# A minibinder on the helical face of a LysR-family regulator

The binder covers a helical surface of a LysR-family regulatory helix-turn-helix protein from Alphaproteobacteria. Leucines and isoleucines form a hydrophobic patch there, bordered by arginines and glutamates. The 64-residue starting design lays two helices across it. All structures and binding effects here are computed, and none is measured.

Target sequence: MHLRTERSDVNMNLLRSFCVIAEEKGITAAAKRLRMSQPSVSLALQRLEEQLGCQLVFRGSRHFALTRRGERIYQECAEILRGVHRIAELSQEHSDEAYGTLTLSVISRLRSGLLD

Starting binder: EEEEEEEEESAEELRERAERLMEIFGEFFEEVVKVAIENGLSPEQIQALKDQFEKSFMRLLASQ

A model of the two together, with the target as the first chain:
Amino acid sequence: MHLRTERSDVNMNLLRSFCVIAEEKGITAAAKRLRMSQPSVSLALQRLEEQLGCQLVFRGSRHFALTRRGERIYQECAEILRGVHRIAELSQEHSDEAYGTLTLSVISRLRSGLLD
Amino acid sequence: EEEEEEEEESAEELRERAERLMEIFGEFFEEVVKVAIENGLSPEQIQALKDQFEKSFMRLLASQ
Repeated sequence: MHLRTERSDVNMNLLRSFCVIAEEKGITAAAKRLRMSQPSVSLALQRLEEQLGCQLVFRGSRHFALTRRGERIYQECAEILRGVHRIAELSQEHSDEAYGTLTLSVISRLRSGLLD
Repeated sequence: EEEEEEEEESAEELRERAERLMEIFGEFFEEVVKVAIENGLSPEQIQALKDQFEKSFMRLLASQ
């Protein structure tokens, strides 16, 4: 039996928020895309960093930059999502356009956080 | 008391971070699989996602 807790749900939301921050290269644009307030996005990042015990985004810089660990976590999340995208592309034009659409829906749900 | 440096990470602290990373990344991947199943991906497509996740996760562990 696999138990999901409220902490587990928060962890997943934190990782999604971080990925959007990394893609948008900033909290302001990420907040708009996630349809969240900037303080909520900043808190999500802070919580993830606290759980991991390390920084993922440099503080105090006027330029957005990921730390080395931030970059590695983002790249591995992106690699998983790229795998989903590749499967959609392999089936896209010829046979199962429905599978491609569903794969893109999975990516959209993960990036949005609003679609549950 | 003279020096409380966060840069000196013990082996136990590194292990704890790896465990939390496993928990966080695992929860992320379970949601990916759940959504994939709900959207009709085949068992073969889901297995491919699982194989890729394991590879990515092993790279993260190796980097800790």

Each candidate makes changes to the binder and is compared with the baseline, the best design up to that point.

## Along helix 1

Lys34Arg/Ala36Lys underperforms in silico. Neither original residue has a steady contact with the target, and the candidate has no reliable pose, so the contacts leave the loss unexplained.

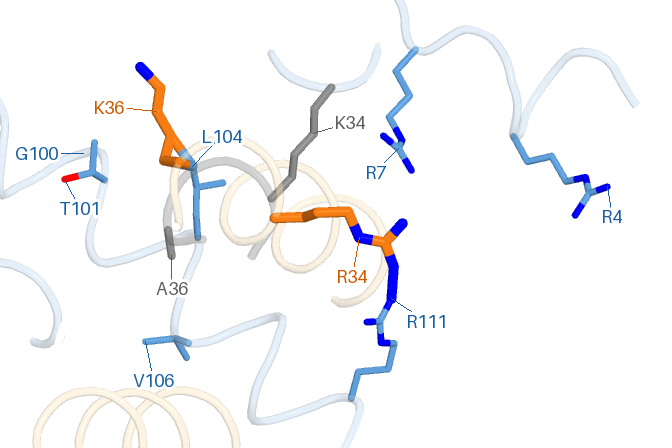
Ala36Lys and Lys34Arg with target Arg4, Arg7 and Val106; in close-ups, old side chains are gray, new ones orange and target residues blue. Dashes in these pictures mark polar contacts in a single prediction; the text counts only contacts that most of the models share.

Leu21Ile/Glu31Asp is about level by the score. Ile21 keeps target Leu52 but loses Ile73, while the shorter acid at 31 trades target Met12 for Leu110, without forming a salt bridge. The starting design remains the baseline.

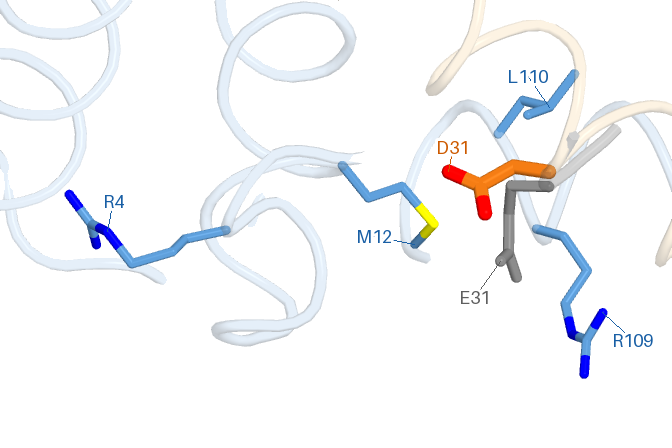
Glu31Asp with target Met12, Arg109 and Leu110.

Ile24Val/Glu31Asp/Val35Glu brings a large predicted gain and becomes the baseline. The pose shifts, and the smaller Val24 keeps target Leu15, Leu48 and Leu52 while exchanging Asn11 for Gln51. Binder positions 31 and 35 leave target Met12, Val106 and Arg109, and both acids form salt bridges with Arg16. A snugger fit and charge pairing may both contribute, though Glu31Asp brought no gain with its previous partner.

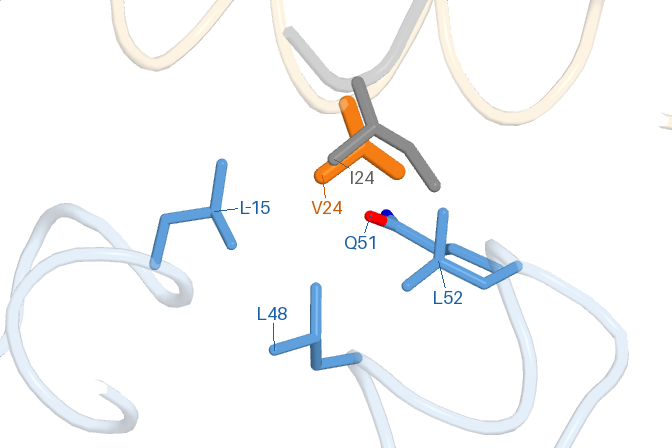
Ile24Val with target Leu15, Leu48, Gln51 and Leu52, the old binder overlaid on the new pose.

## Helix 2 and its neighbors on helix 1

With Asp31Leu/Leu60Val, the modelled interaction gets much weaker, and no dependable pose emerges. Leucine cannot replace the salt bridge from Asp31 to target Arg16. Valine may also be too short to cover target Arg72, Ile73 and Glu76 as Leu60 does.

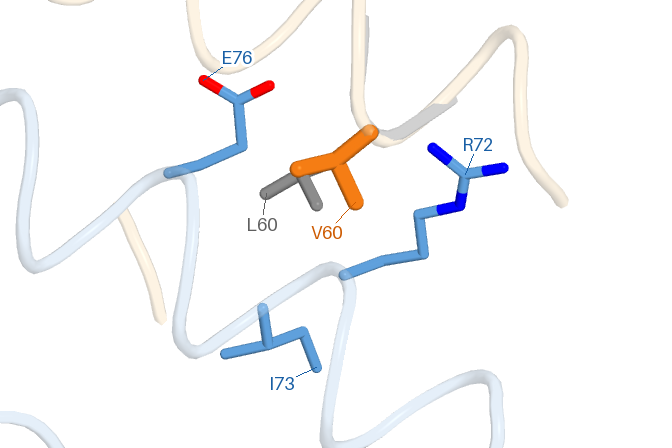
Leu60Val with target Arg72, Ile73 and Glu76, the variant overlaid on the earlier pose.

Glu4Phe/Leu49Ile outperforms the baseline in silico, and both changes carry forward. Binder residue 4, in a loop, makes no steady contact in either form. Leu49 touches target Val84, whereas Ile49 also reaches Ile87 in a shifted pose. Binder Gln45 gains a hydrogen bond to the Ile87 backbone as Gln52 loses one to the Glu79 backbone. Better hydrophobic packing is a plausible cause, but it is not isolated.

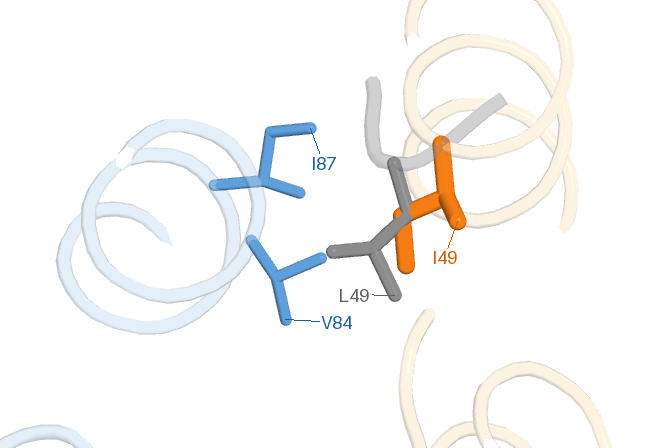
Leu49Ile with target Val84 and Ile87.

Gln52Asn/Ser56Ala/Arg59Gln is computed to be strongly unfavorable. Asn52 only grazes target Ile80, on which Gln52 rests, and Ala56 gives up the serine's hydrogen bond to Glu76. Neutral Gln59 loses the arginine's salt bridges to target Glu76 and Glu79. The pose moves, and this acidic edge is left without its polar partners, which probably accounts for much of the loss.

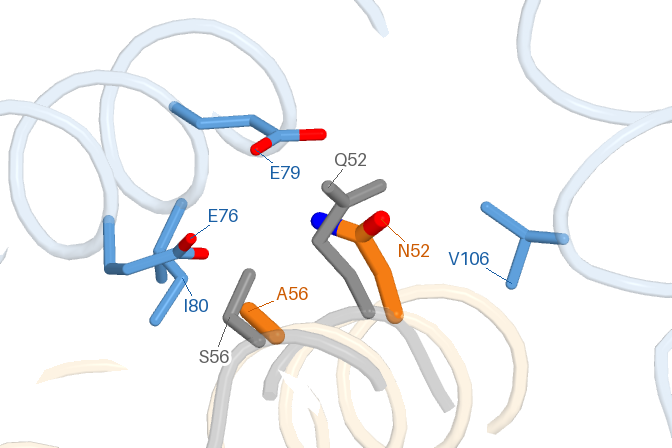
Gln52Asn and Ser56Ala with target Glu76, Glu79 and Ile80, the old binder overlaid on the new pose.

Phe28Tyr/Ile49Val/Gln52Tyr is far inferior by the score and cannot be placed with confidence. In the baseline, Phe28 nestles among target Asn13, Leu15, Arg16, Cys77, Ile80 and Leu81, where an added hydroxyl may be hard to bury. Val49 also offers less surface to target Val84 and Ile87, and Tyr52 adds bulk near Ile80.

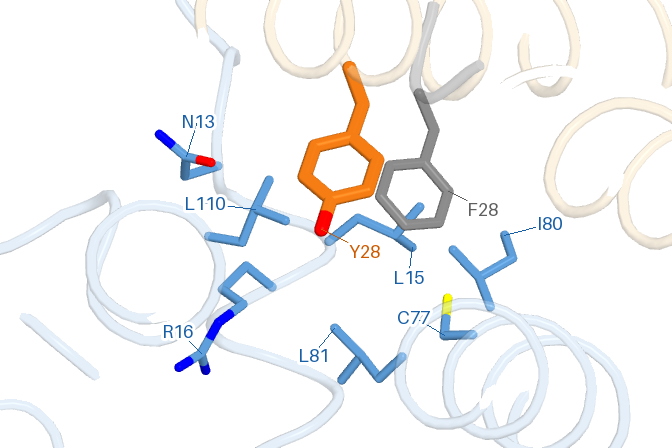
Phe28Tyr with target Leu15, Cys77, Ile80 and Leu81.

## The helix ends and the connecting loop

Asn39Ala/Ser63Gly gives a predicted loss. Residue 39 has no steady contact before or after, and residue 63 only brushes target Arg72 either way. As the pose shifts, binder Ser56 loses target Ile80 and Arg59 loses its salt bridge to Glu79. Glycine may loosen the end of helix 2, making the effect indirect.

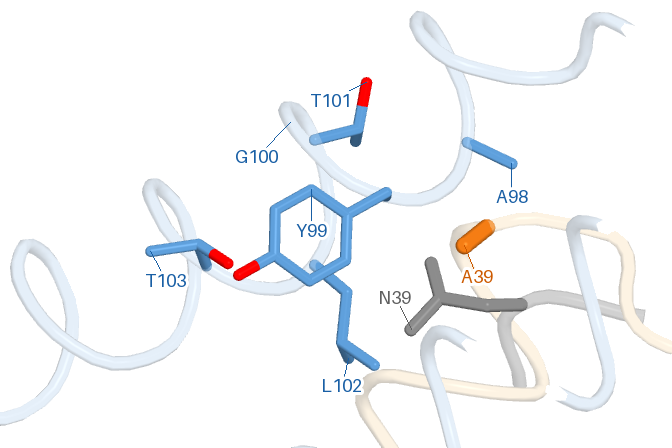
Asn39Ala with target Tyr99, Thr101 and Leu102.

Arg17Lys/Glu35Phe underperforms by a wide margin in silico, with no trustworthy pose. Lysine retains the positive charge that sits near target Arg69, while phenylalanine cannot form the salt bridge from Glu35 to target Arg16. Losing that pairing is a plausible cause.

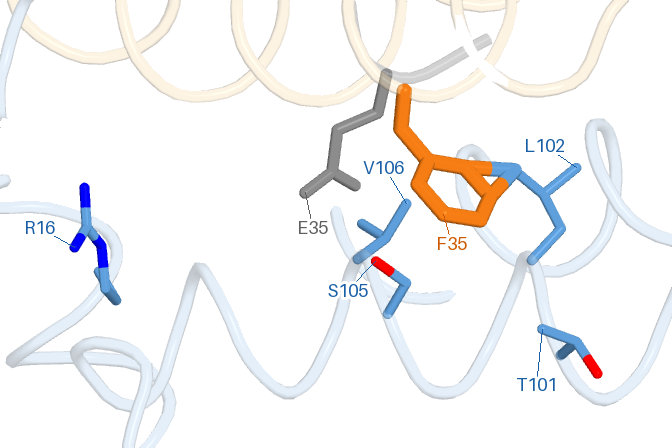
Glu35Phe with target Arg16, Leu102 and Val106.

Val24Ile/Gln45Phe/Ala48Ile is inferior by the score. Ile24 touches the same target residues as valine. Phe45 loses the hydrogen bond to the target Ile87 backbone and extends to Thr103 and Ile107, while residue 48 leaves Ile87 for Ile107 and Leu110. The pose shifts, and the new hydrophobic contacts apparently fail to compensate.

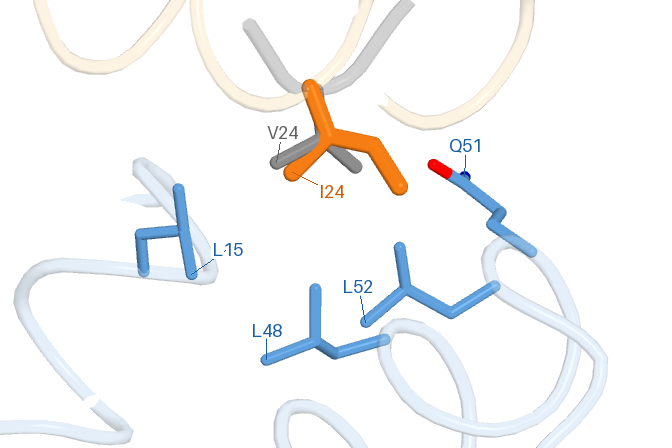
Val24Ile with target Leu15, Leu48, Gln51 and Leu52.

Leu41Phe/Ser56Ala makes the modelled interaction stronger and becomes the baseline. From the binder's loop, Leu41 scarcely reaches target Ile87, but the larger phenylalanine lies across Val84, Ile87 and Ala88. Ala56 still sits against target Glu76 and Ile80 without the serine's hydrogen bond. That bond therefore looks dispensable here, pointing to the changes at 52 or 59 in the earlier Ser56Ala candidate.

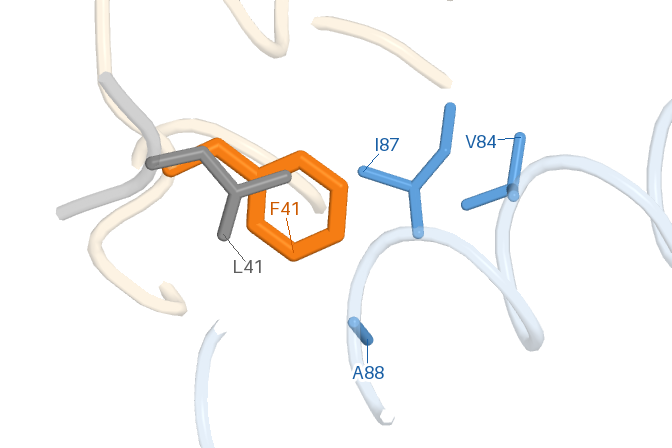
Leu41Phe with target Val84, Ile87 and Ala88.

## The hydrophobic patch and its rim

Arg20Ser/Val24Tyr/Ser63Tyr produces a large predicted loss. Ser20 replaces the arginine's packing on target Gln51 with a hydrogen bond to its backbone, and Tyr63 adds Arg69 to its Arg72 contact. Tyr24 reaches target Leu14 but loses Leu15 and Leu52, suggesting that the ring is too large for the valine's niche. Binder Phe53 also loses target Ile80, although other contacts form along helix 1.

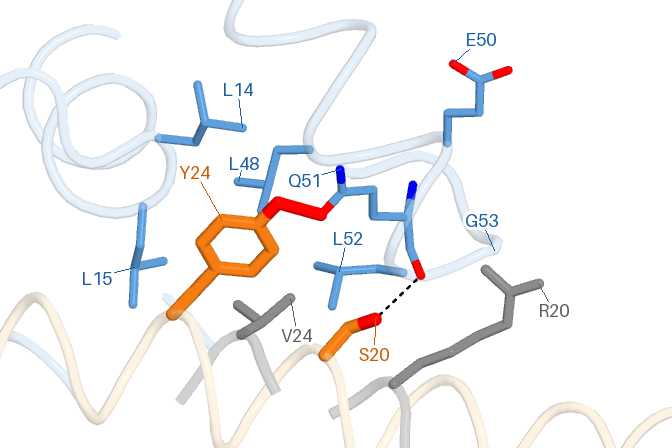
Val24Tyr and Arg20Ser with target Leu14, Leu15, Gln51 and Leu52.

For Glu27Met/Phe28Ile, the modelled interaction gets far weaker and the pose is uncertain. Glu27 has a backbone hydrogen bond with target Asn13, which need not depend on its side chain. The likelier problem is that isoleucine cannot fill the space the Phe28 ring occupies among target Leu15, Cys77, Ile80 and Leu81.

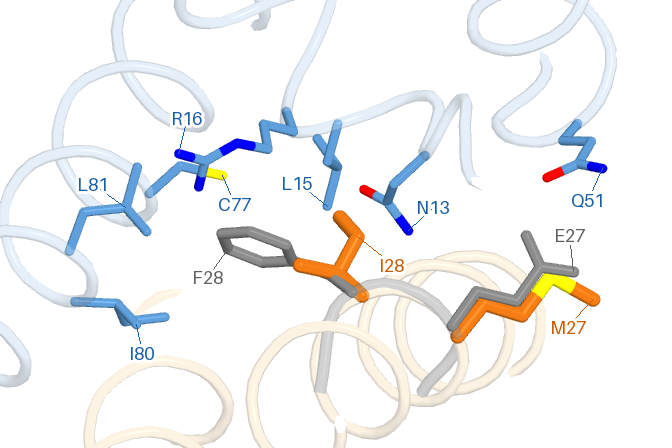
Phe28Ile and Glu27Met with target Asn13, Leu15, Cys77 and Ile80, the variant overlaid on the earlier pose.

Gln45Leu/Ala48Pro is computed to be unfavorable. Gln45 rests on target Ile87 and now hydrogen-bonds to Ser91; leucine drops both for Ile107. Residue 48 moves from a faint Ile87 contact to target Ile107 and Arg111. Proline lacks a backbone NH and may also distort helix 2.

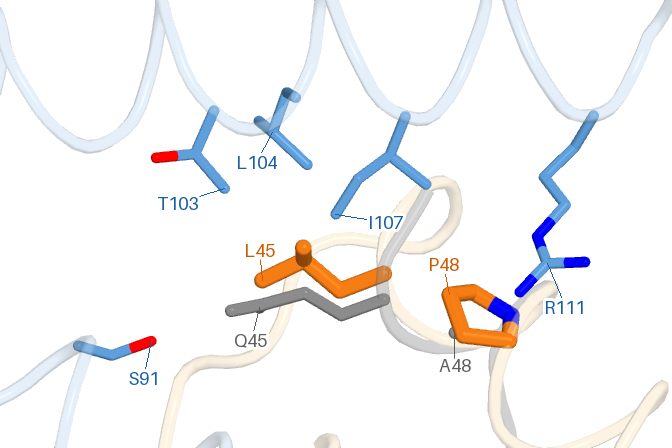
Gln45Leu and Ala48Pro with target Ser91, Ile107 and Arg111, the old binder overlaid on the new pose.

Arg20Met/Ala56Glu is much inferior by the score, and no convincing pose is found. Methionine removes the charge from a side chain lying on target Gln51 and Leu52. Glutamate puts a larger, negative group where Ala56 meets target Glu76 and Ile80, so crowding and repulsion are plausible.

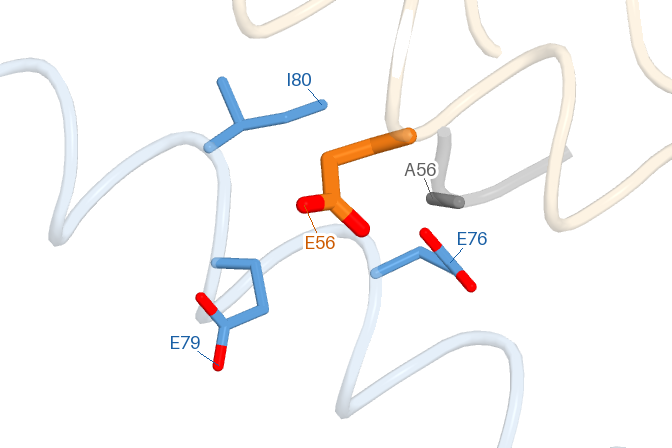
Ala56Glu with target Glu76, Glu79 and Ile80.

Glu27Lys/Phe28Leu underperforms in silico. Lys27 preserves the backbone hydrogen bond with target Asn13 despite the reversed charge. Leu28 keeps Asn13 and Leu15 and touches Arg16, but no longer reaches target Cys77, Ile80 or Leu81. This supports the idea that the site needs the reach of a phenyl ring.

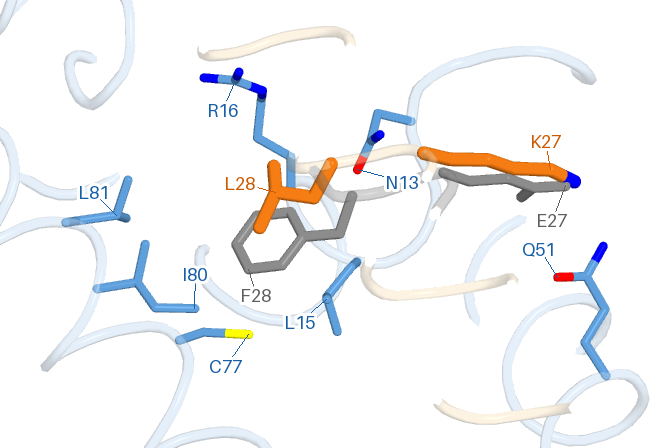
Phe28Leu and Glu27Lys with target Asn13, Leu15, Cys77, Ile80 and Leu81.

Val32Leu/Phe41Tyr results in a large predicted loss. Binder residue 32 remains only marginally in contact, near target Leu81. Tyr41 keeps target Val84 but loses Ile87 and Ala88, perhaps because its hydroxyl suits that nonpolar surface poorly.

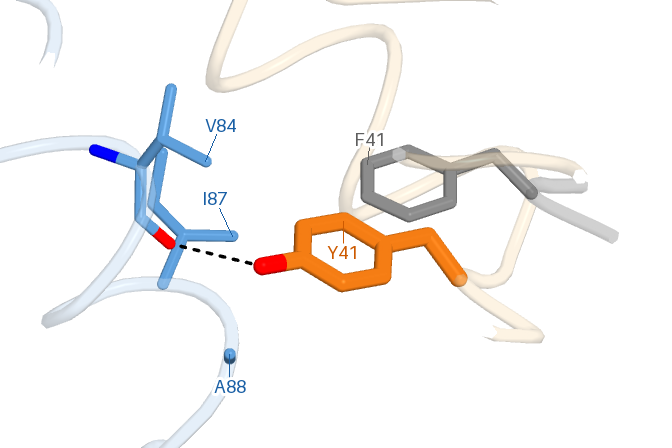
Phe41Tyr with target Val84, Ile87 and Ala88.

With Gln52Met/Ala56Val, the modelled interaction gets weaker. Met52 adds target Ile80 to the glutamine's Gly83 contact, and Val56 keeps Glu76 and Ile80. Further along, binder Ser63 gains a hydrogen bond to target Arg72, but Leu60 loses Arg72 and Ile73. The added bulk may lift that part of helix 2.

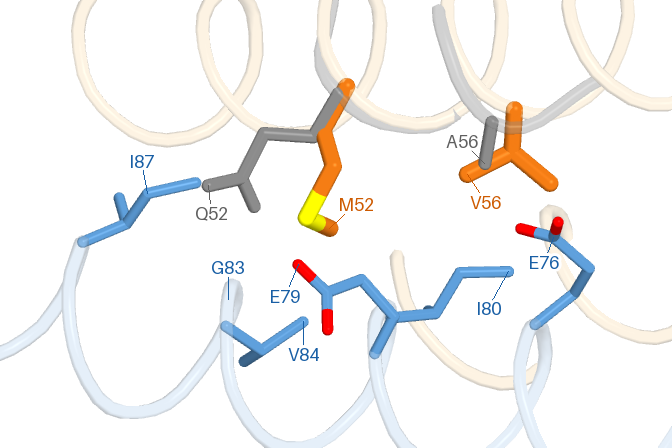
Gln52Met and Ala56Val with target Glu76, Ile80 and Gly83, the old binder overlaid on the new pose.

## The whole interface

The best design carries Glu4Phe/Ile24Val/Glu31Asp/Val35Glu/Leu41Phe/Leu49Ile/Ser56Ala. It far outperforms the start in silico, and its interface is predicted with confidence.

Final binder: EEEFEEEEESAEELRERAERLMEVFGEFFEDVVKEAIENGFSPEQIQAIKDQFEKAFMRLLASQ

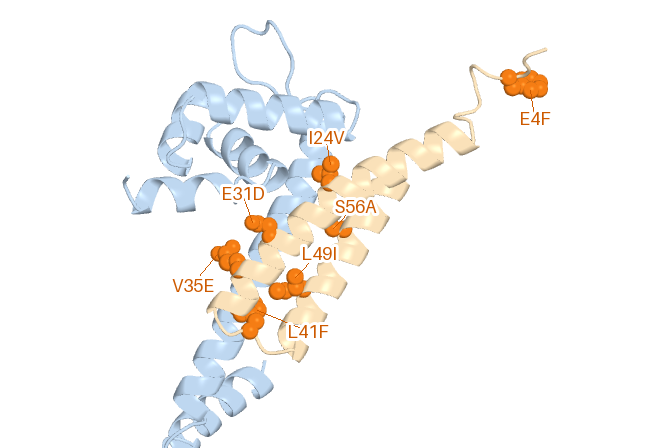
The final complex, with the target pale blue, the binder pale orange and side chains that differ from the start as orange spheres.

The predictions favor a well-fitted hydrophobic center, though every change was tested alongside others. Binder Val24 suits target Leu15, Leu48 and Leu52, while Phe25 and Phe28 cover Leu15, Cys77 and Ile80. Phe41 and Ile49 extend the packing to target Val84, and Phe53 rests on Ile80. A small residue at 56 appears to let Leu60 reach target Arg72 and Ile73.

At the rim, the models favor binder Arg59 against target Glu76 and Glu79, and a hydrogen-bonding Gln45 near Ser91. Acids at binder positions 31 and 35 also appear favored, although their salt bridges to target Arg16 are absent from the final model.

The predictions argue against tyrosine at binder positions 24, 28 or 41, an aliphatic residue at 28, bulk or negative charge at 56, and proline or glycine at the tested sites in helix 2. They also disfavor trading the contacts of Gln45 for hydrophobic ones around target Ile107.